Target, the Clp protease adapter protein ClpS: MSTLTVTPVLGSGVETRNQTLKPWKVIVLNDDFNTFEHVARCLLKYIPNLTPDRAWELTNQIHNEGRAIVWVGSLEQAELYHEQLKREGLTLAPLENT

Starting nanobody: QVQLVESGGGVVQPGRSLRLSCAASGFLSISDEMGWYRQAPGKQRELVASIIEFLGLTNYADSVKGRFTISRDNSKNTMYLQMNSLKPEDTAVYYCARAIWEERISTGPKEYWGQGTQVTVSS

Backbone model:
Amino acid sequence: MSTLTVTPVLGSGVETRNQTLKPWKVIVLNDDFNTFEHVARCLLKYIPNLTPDRAWELTNQIHNEGRAIVWVGSLEQAELYHEQLKREGLTLAPLENT
Amino acid sequence: QVQLVESGGGVVQPGRSLRLSCAASGFLSISDEMGWYRQAPGKQRELVASIIEFLGLTNYADSVKGRFTISRDNSKNTMYLQMNSLKPEDTAVYYCARAIWEERISTGPKEYWGQGTQVTVSS
């Protein structure tokens, strides 16, 4: 009757990726080329966990304030979303970490 | 030219229903926000209900939630407001409006308004 196995904590030991917890921001800018519908649809398509309400709010923020942060997180994911949105013709600021 | 014509207003007793219609003509695009606004005497115009169909969004003023329903029939280019359980506080001129969101994000939408239809709720 050996042991009930104590769960190893090795998963927590790979927290080197946590140095990327500095949040990288994907920022969409206002421009003279894209429509409200196209911007909102692109955000819904590529940015995870975005509701239609939030996508519409962000789209209006881009219009009213000139820019919006549409995603915050790891560098790898921010690079992916930045490239995807850029390929759709959206105007993006360079990636930022705080 | 874009024109919006409201109909279906009238005088009704409290607790009754009305259905407002907004017929649109001259539109070149279906990517828009449509809505109903109302203005009671001496008050500012307020949003009652709106719909952005391409996002699947509807929005209602708290005072009408559960009683009013906005809908759209694209085959007729017509928007409706079903108004159930009417109260004296719903007495107002009701306006339909459309915002054409196909405009460039730098310039903003174009807004179009109807001339309004009177709704009066009294005994």
């Amino acid at each position: 009757m050996s042991t009930l196995t104590v769960t190893p904590v090795l998963g927590s030991g790979v927290e080197t990726r946590n140095q990327t917890l500095k949040p990288w921001k994907v920022i969409v800018l206002n421009d003279d080329f894209n429509t409200f519908e196209h911007v909102a649809r692109c955000l819904l398509k590529y940015i995870p966990n975005l509701t239609p309400d939030r996508a519409w709010e962000l789209t209006n923020q881009i219009h009213n304030e000139g820019r919006a942060i549409v995603w915050v997180g790891s560098l790898e994911q921010a690079e992916l979303y930045h490239e995807q949105l850029k390929r759709e013709g959206l105007t993006l600021a360079p990636l930022e970490n705080t | 030219q874009v024109q919006l014509v409201e109909s279906g207003g009238g005088v009704v007793q409290p607790g009754r229903s009305l259905r407002l219609s907004c017929a649109a003509s001259g539109f070149l695009s279906i990517s828009d926000e449509m809505g109903w606004y109302r203005q009671a005497p001496g008050k500012q115009r307020e949003l009652v209900a709106s719909i952005i169909e391409f996002l699947g969004l509807t929005n209602y003023a708290d005072s009408v939630k559960g009683r009013f329903t906005i809908s759209r029939d694209n085959s007729k280019n017509t928007m409706y407001l079903q108004m159930n359980s009417l109260k004296p506080e719903d007495t107002a001129v009701y306006y339909c409006a459309r915002a054409i969101w196909e405009e460039r994000i730098s310039t903003g939408p174009k807004e179009y308004w109807g001339q309004g239809t009177q709704v009066t709720v009294s005994s």

Residues are numbered sequentially along each chain, not by an antibody scheme. The site on ClpS includes a polar loop, N30 to T35, and helices bearing F36, V39, W56, I62 and H63. The binder's CDR3 meets the loop and the surface around F36, CDR2 gathers around W56, and CDR1 reaches target E37. Every structure and outcome here is computed rather than measured.

## Round 1: positions 31 and 106

The binder mutations are S to Y at position 31 and S to P at position 106. S31 hydrogen-bonds to target E37, and S106 to target N30, D31 and D32. Is the variant predicted to bind at least as well as the start?

No, it falls far short, and no reliable complex emerges. Proline lacks serine's hydroxyl and backbone NH, which may break the loop bonds, but either mutation could be responsible.

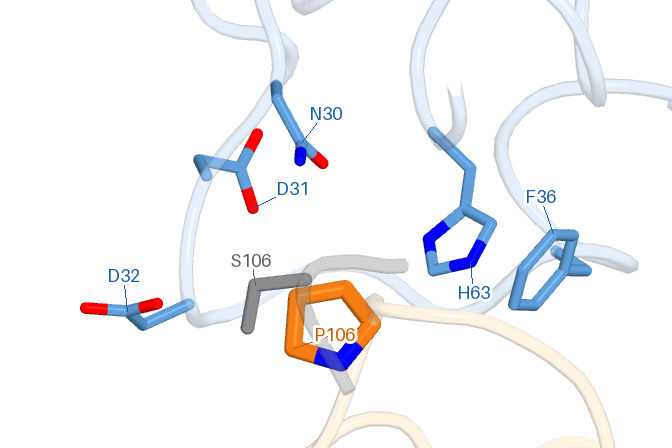
S to P at position 106, overlaid on the earlier pose, with the old side chain gray, the new one orange and target N30, D31, D32, F36 and H63 blue. Throughout, dashed lines are the polar contacts of just the one model drawn; the text goes by what most predictions agree on, which may be fewer bonds.

## Round 2: position 109

Binder P109 rests against target F36. Does P to Y at position 109 favor or disfavor complex formation?

Formation is predicted to be strongly disfavored, with no dependable binding geometry. Proline's compact, rigid ring may help shape CDR3.

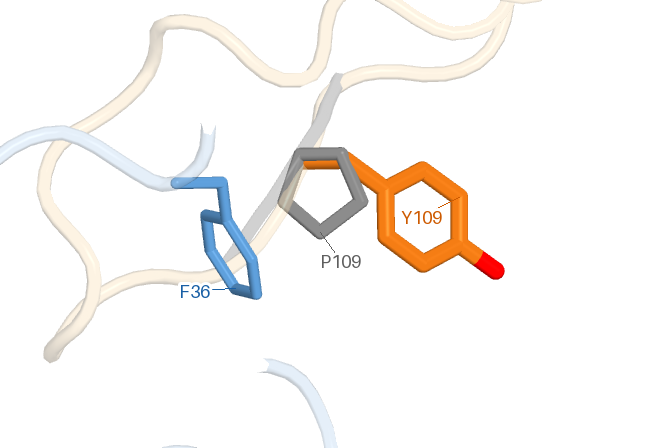
P to Y at position 109, beside target F36.

## Round 3: positions 101 and 106

Binder W101 touches target F36 and W56, while S106 bonds to the target loop. Do W to P at position 101 and S to R at position 106 strengthen or weaken binding?

They are predicted to weaken it. P101 touches only target F36. R106 forms a salt bridge with target D32 but loses serine's hydrogen bonds. The charge pair apparently cannot offset the combined losses.

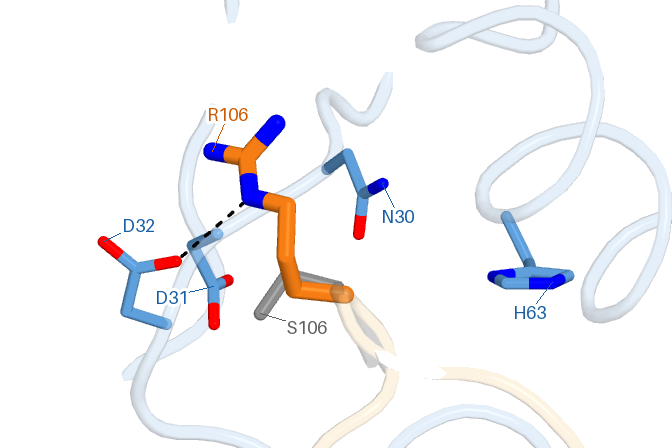
S to R at position 106, with target N30, D31, D32 and H63.

## Round 4: positions 52 and 104

Binder I52 contacts target W56, and R104 lies against target D32. Are I to V at position 52 and R to K at position 104 likely to harm binding?

No, they are predicted to be neutral, and the start remains the best design so far. V52 still reaches W56, while K104 touches target D32 and F33 and hydrogen-bonds to the D32 backbone. Both preserve the original chemistry, which probably explains the tolerance.

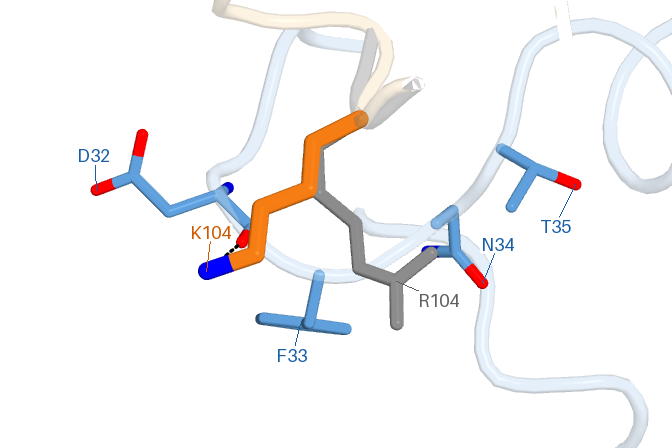
R to K at position 104, with target D32, F33, N34 and T35.

## Round 5: positions 52 and 104

Now I to N at position 52, beside target W56, accompanies R to K at position 104, beside target D32. Which binds more strongly, this variant or the start?

The start, by a wide predicted margin; the variant cannot be placed with confidence. Only asparagine distinguishes it from round 4, suggesting that W56 needs a nonpolar partner here.

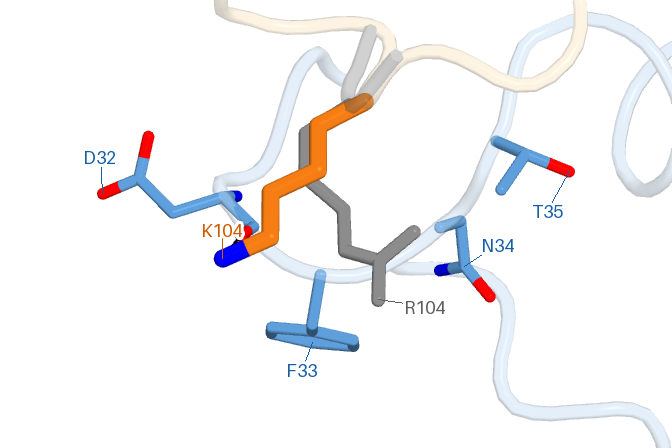
R to K at position 104, near target D32 through T35.

## Round 6: positions 54 and 105

Binder F54 touches target E37, R41 and W56. I105 nestles among target D31, F36, V39, I62 and H63, its backbone bonding to N34 and H63. With F to Y at position 54 and I to N at position 105, does the variant at least match the start?

No, predicted binding is far poorer, with no trustworthy pose. A polar amide probably suits the largely hydrophobic pocket badly, though the tyrosine may contribute.

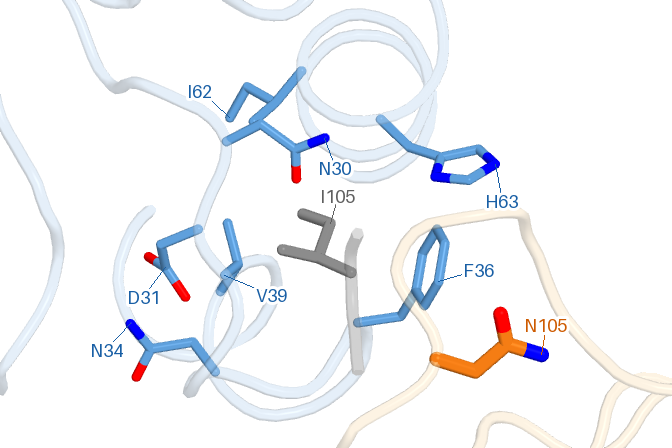
I to N at position 105, overlaid on the earlier pose, with target residues including F36, V39, I62 and H63.

## Round 7: position 52

Binder I52 leans on target W56. Does I to V at position 52 alone favor or disfavor the complex?

Neither: predicted binding is about the same, so the start is kept. Valine maintains the contact, suggesting that isoleucine's extra carbon is dispensable.

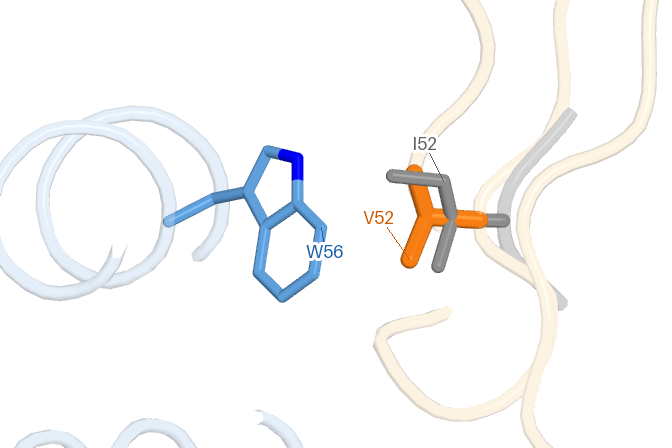
I to V at position 52, beside target W56.

## Round 8: positions 103 and 105

Binder E103 grazes target N34, T35 and F36, and I105 occupies the pocket. Do E to D at position 103 and I to T at position 105 strengthen or weaken binding?

They are predicted to weaken it greatly, leaving the pose uncertain. Smaller, more polar threonine may fill the pocket poorly, although its effect is not separated from aspartate's.

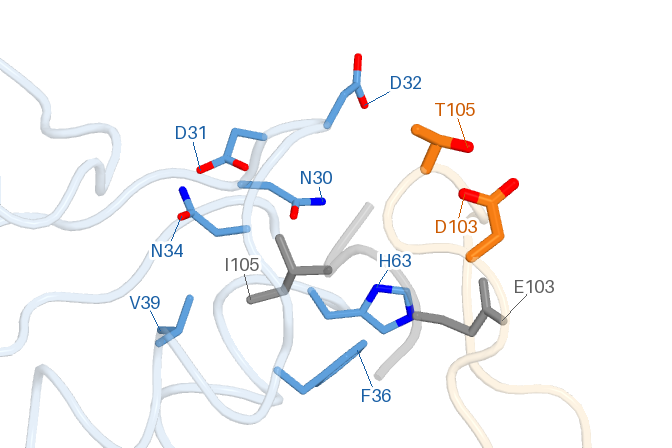
I to T at position 105 and E to D at position 103, overlaid on the earlier pose, near target N34, F36, V39 and H63.

## Round 9: position 109

P to E at position 109 replaces the binder's proline against target F36. Is it likely to be harmful?

Yes, the predicted harm is large, and no convincing complex forms. Since aromatic and charged replacements both fare badly, proline's shape or rigidity probably matters.

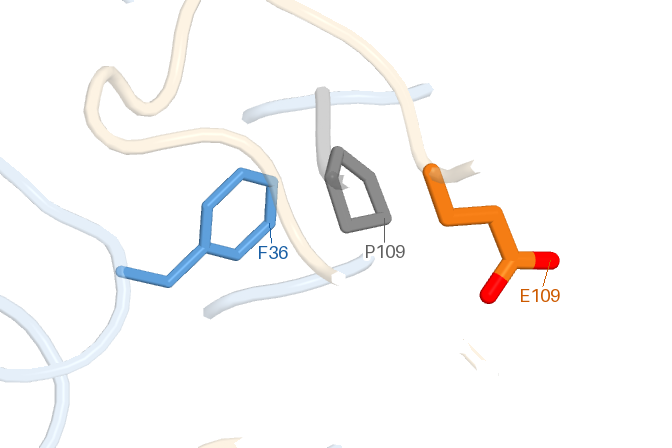
P to E at position 109, beside target F36.

## Round 10: position 101

Binder W101 spans target F36 and W56. After W to Y at position 101, which binds more strongly, the variant or the start?

The variant is predicted to be stronger and becomes the best design so far. Y101 touches the same partners, so the contacts alone do not explain the gain. A smaller aromatic ring may fit better while still reaching W56, which proline does not.

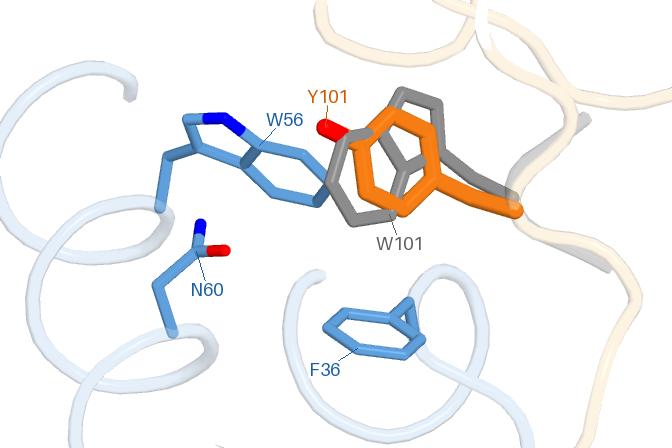
W to Y at position 101, with target F36, W56 and N60.

## Round 11: positions 54 and 106

Binder F54 now touches target E37 and W56, its backbone bonding to R41, and S106 grips the target loop. With F to W at position 54 and S to H at position 106, does the variant at least equal the best design so far?

No, it is predicted to fall far below. W54 contacts target E37, A40 and R41 but leaves W56. H106 keeps the backbone's hydrogen bonds but loses those of serine's hydroxyl. Either loss could matter.

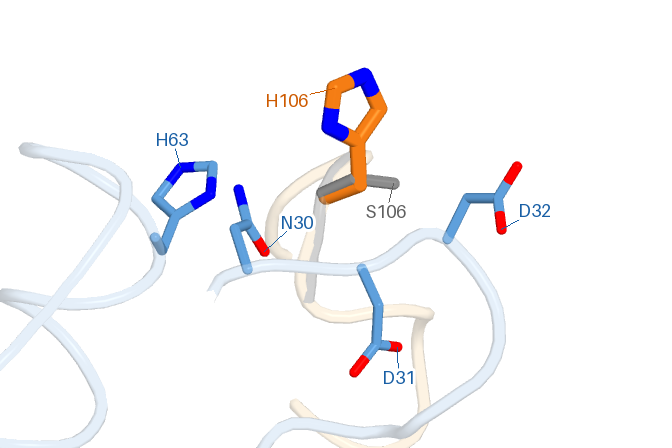
S to H at position 106, with target N30, D31, D32 and H63.

## Round 12: positions 31 and 33

Binder S31 hydrogen-bonds to target E37, and binder E33 brushes target W56. Do S to R at position 31 and E to P at position 33 favor or disfavor the complex?

They are predicted to disfavor it. P33 settles against W56, but R31 finds no lasting partner, despite being opposite in charge to E37. The lost bond or a proline-constrained CDR1 may be the cause.

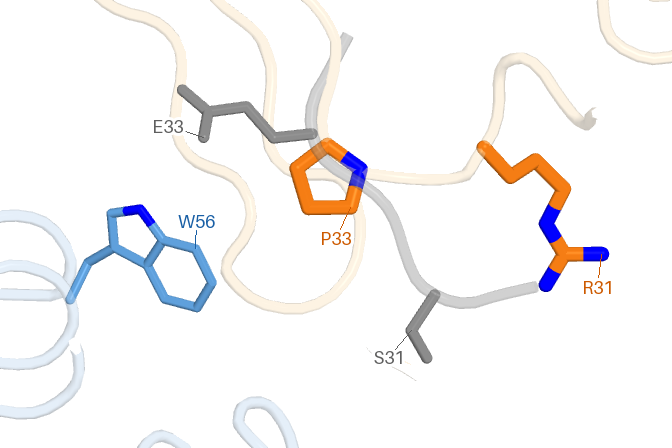
S to R at position 31 and E to P at position 33, near target W56, with the old binder overlaid on the new pose.

## Round 13: positions 55 and 108

Binder L55 contacts target W56, while G108 only skims target F36 and H63. Do L to M at position 55 and G to P at position 108 strengthen or weaken binding?

They are predicted to strengthen it, and both join Y101 in the best design so far. M55 reaches target A40, P52 and W56, P108 meets H63, and binder L57 gains contact with W56. Flexible methionine may cover more nonpolar surface and proline may steady CDR3, but neither is tested alone.

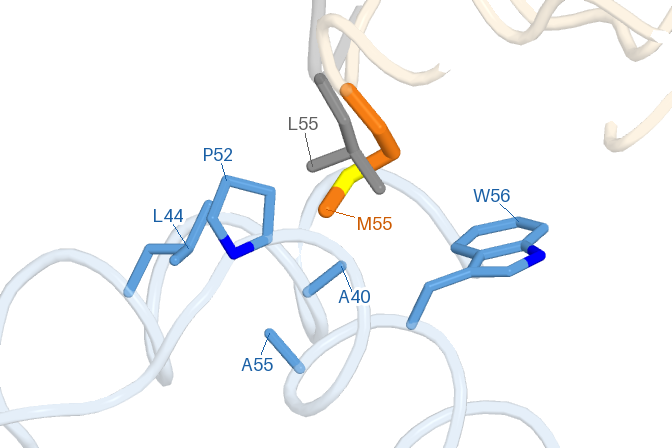
L to M at position 55, with target A40, L44, P52, A55 and W56.

## Round 14: positions 104 and 106

Binder R104 touches target D32, and S106 bonds to target N30, D31 and D32. Are R to L at position 104 and S to F at position 106 likely to be harmful?

Yes, predicted binding drops sharply. L104 shifts to target F33, and F106 touches D32 but retains only the backbone bond to D31. Two hydrophobic side chains seem a poor match for this acidic loop.

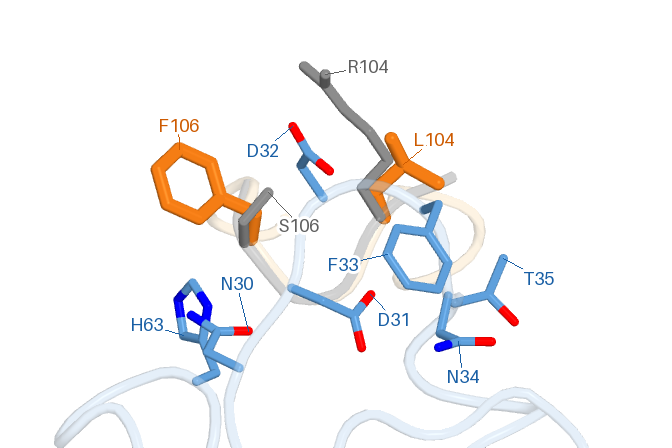
S to F at position 106 and R to L at position 104, with target N30 through T35 and H63.

## Round 15: positions 30 and 99

Neither binder I30 nor A99 touches the target steadily. With I to S at position 30 and A to V at position 99, which binds more strongly, the variant or the best design so far?

The variant is predicted to, and both mutations are carried forward. Neither new residue makes steady contact, though binder P109 now meets target F36 and P108 leaves target H63. The effect may be indirect; the contacts do not explain it.

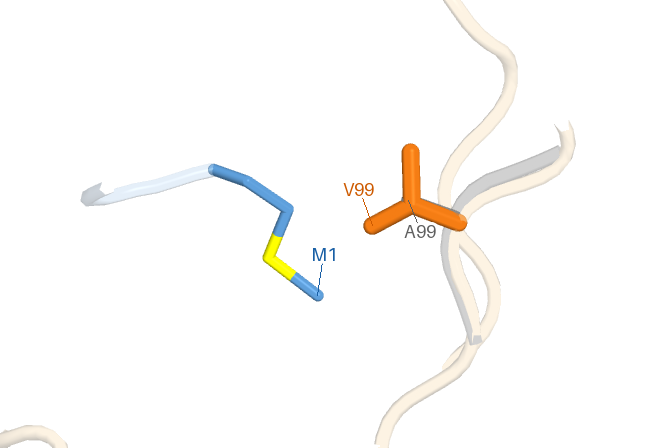
A to V at position 99, with target M1.

## Round 16: position 105

Binder I105 fills the pocket lined by target F36, V39, I62 and H63. Does I to W at position 105 at least match the best design so far?

No, predicted binding is weaker. W105 touches more of the target, including T35 and T59, and hydrogen-bonds to N30 and D31, but binder S106 loses its own bonds to those two residues. The bulky ring probably crowds its neighbor.

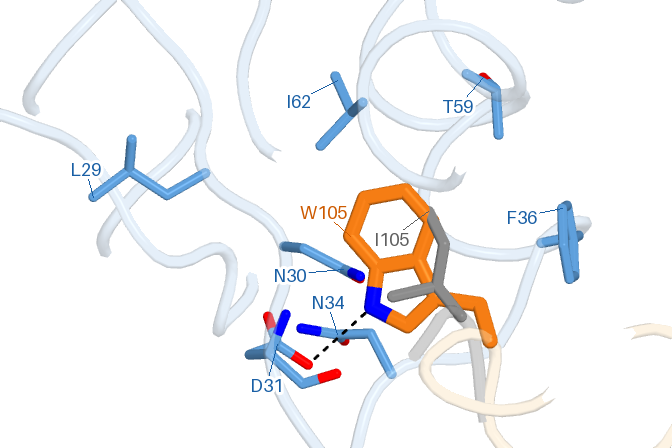
I to W at position 105, with target L29, N30, D31, N34, F36, T59 and I62.

## What ClpS wants from a binder

The best design overall comes from round 15: QVQLVESGGGVVQPGRSLRLSCAASGFLSSSDEMGWYRQAPGKQRELVASIIEFMGLTNYADSVKGRFTISRDNSKNTMYLQMNSLKPEDTAVYYCARVIYEERISTPPKEYWGQGTQVTVSS

It carries S30, M55, V99, Y101 and P108, and is predicted to bind far better than the start, with a confidently modelled interface.

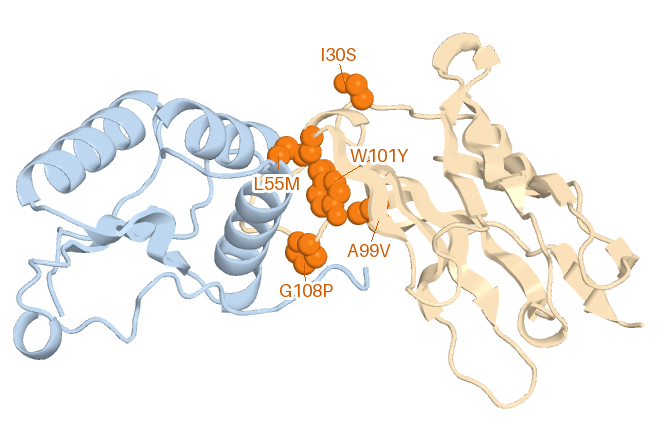
The final complex, with the target pale blue, the binder pale orange and side chains that differ from the start as orange spheres.

In the binder's CDR3, the predictions favor a medium-sized hydrophobic residue, I105, in the pocket, and a small hydrogen-bonding one, S106, against the target's acidic loop, although S106 is only ever changed alongside another residue. They also favor P109 beside target F36 and Y101 across target F36 and W56. Position 104 accepts arginine or lysine.

Around target W56 they favor nonpolar binder residues: isoleucine or valine at 52, with F54, M55 and L57. Binder S31 supplies a hydrogen bond to target E37. M55 with P108, and S30 with V99, are supported only as pairs.

The predictions argue against asparagine at 52, tryptophan at 105 and replacing P109. Less directly, they warn against polar residues at 105 and proline or bulky ones at 106. An added contact may not pay if it costs the hydrogen bonds to the target loop.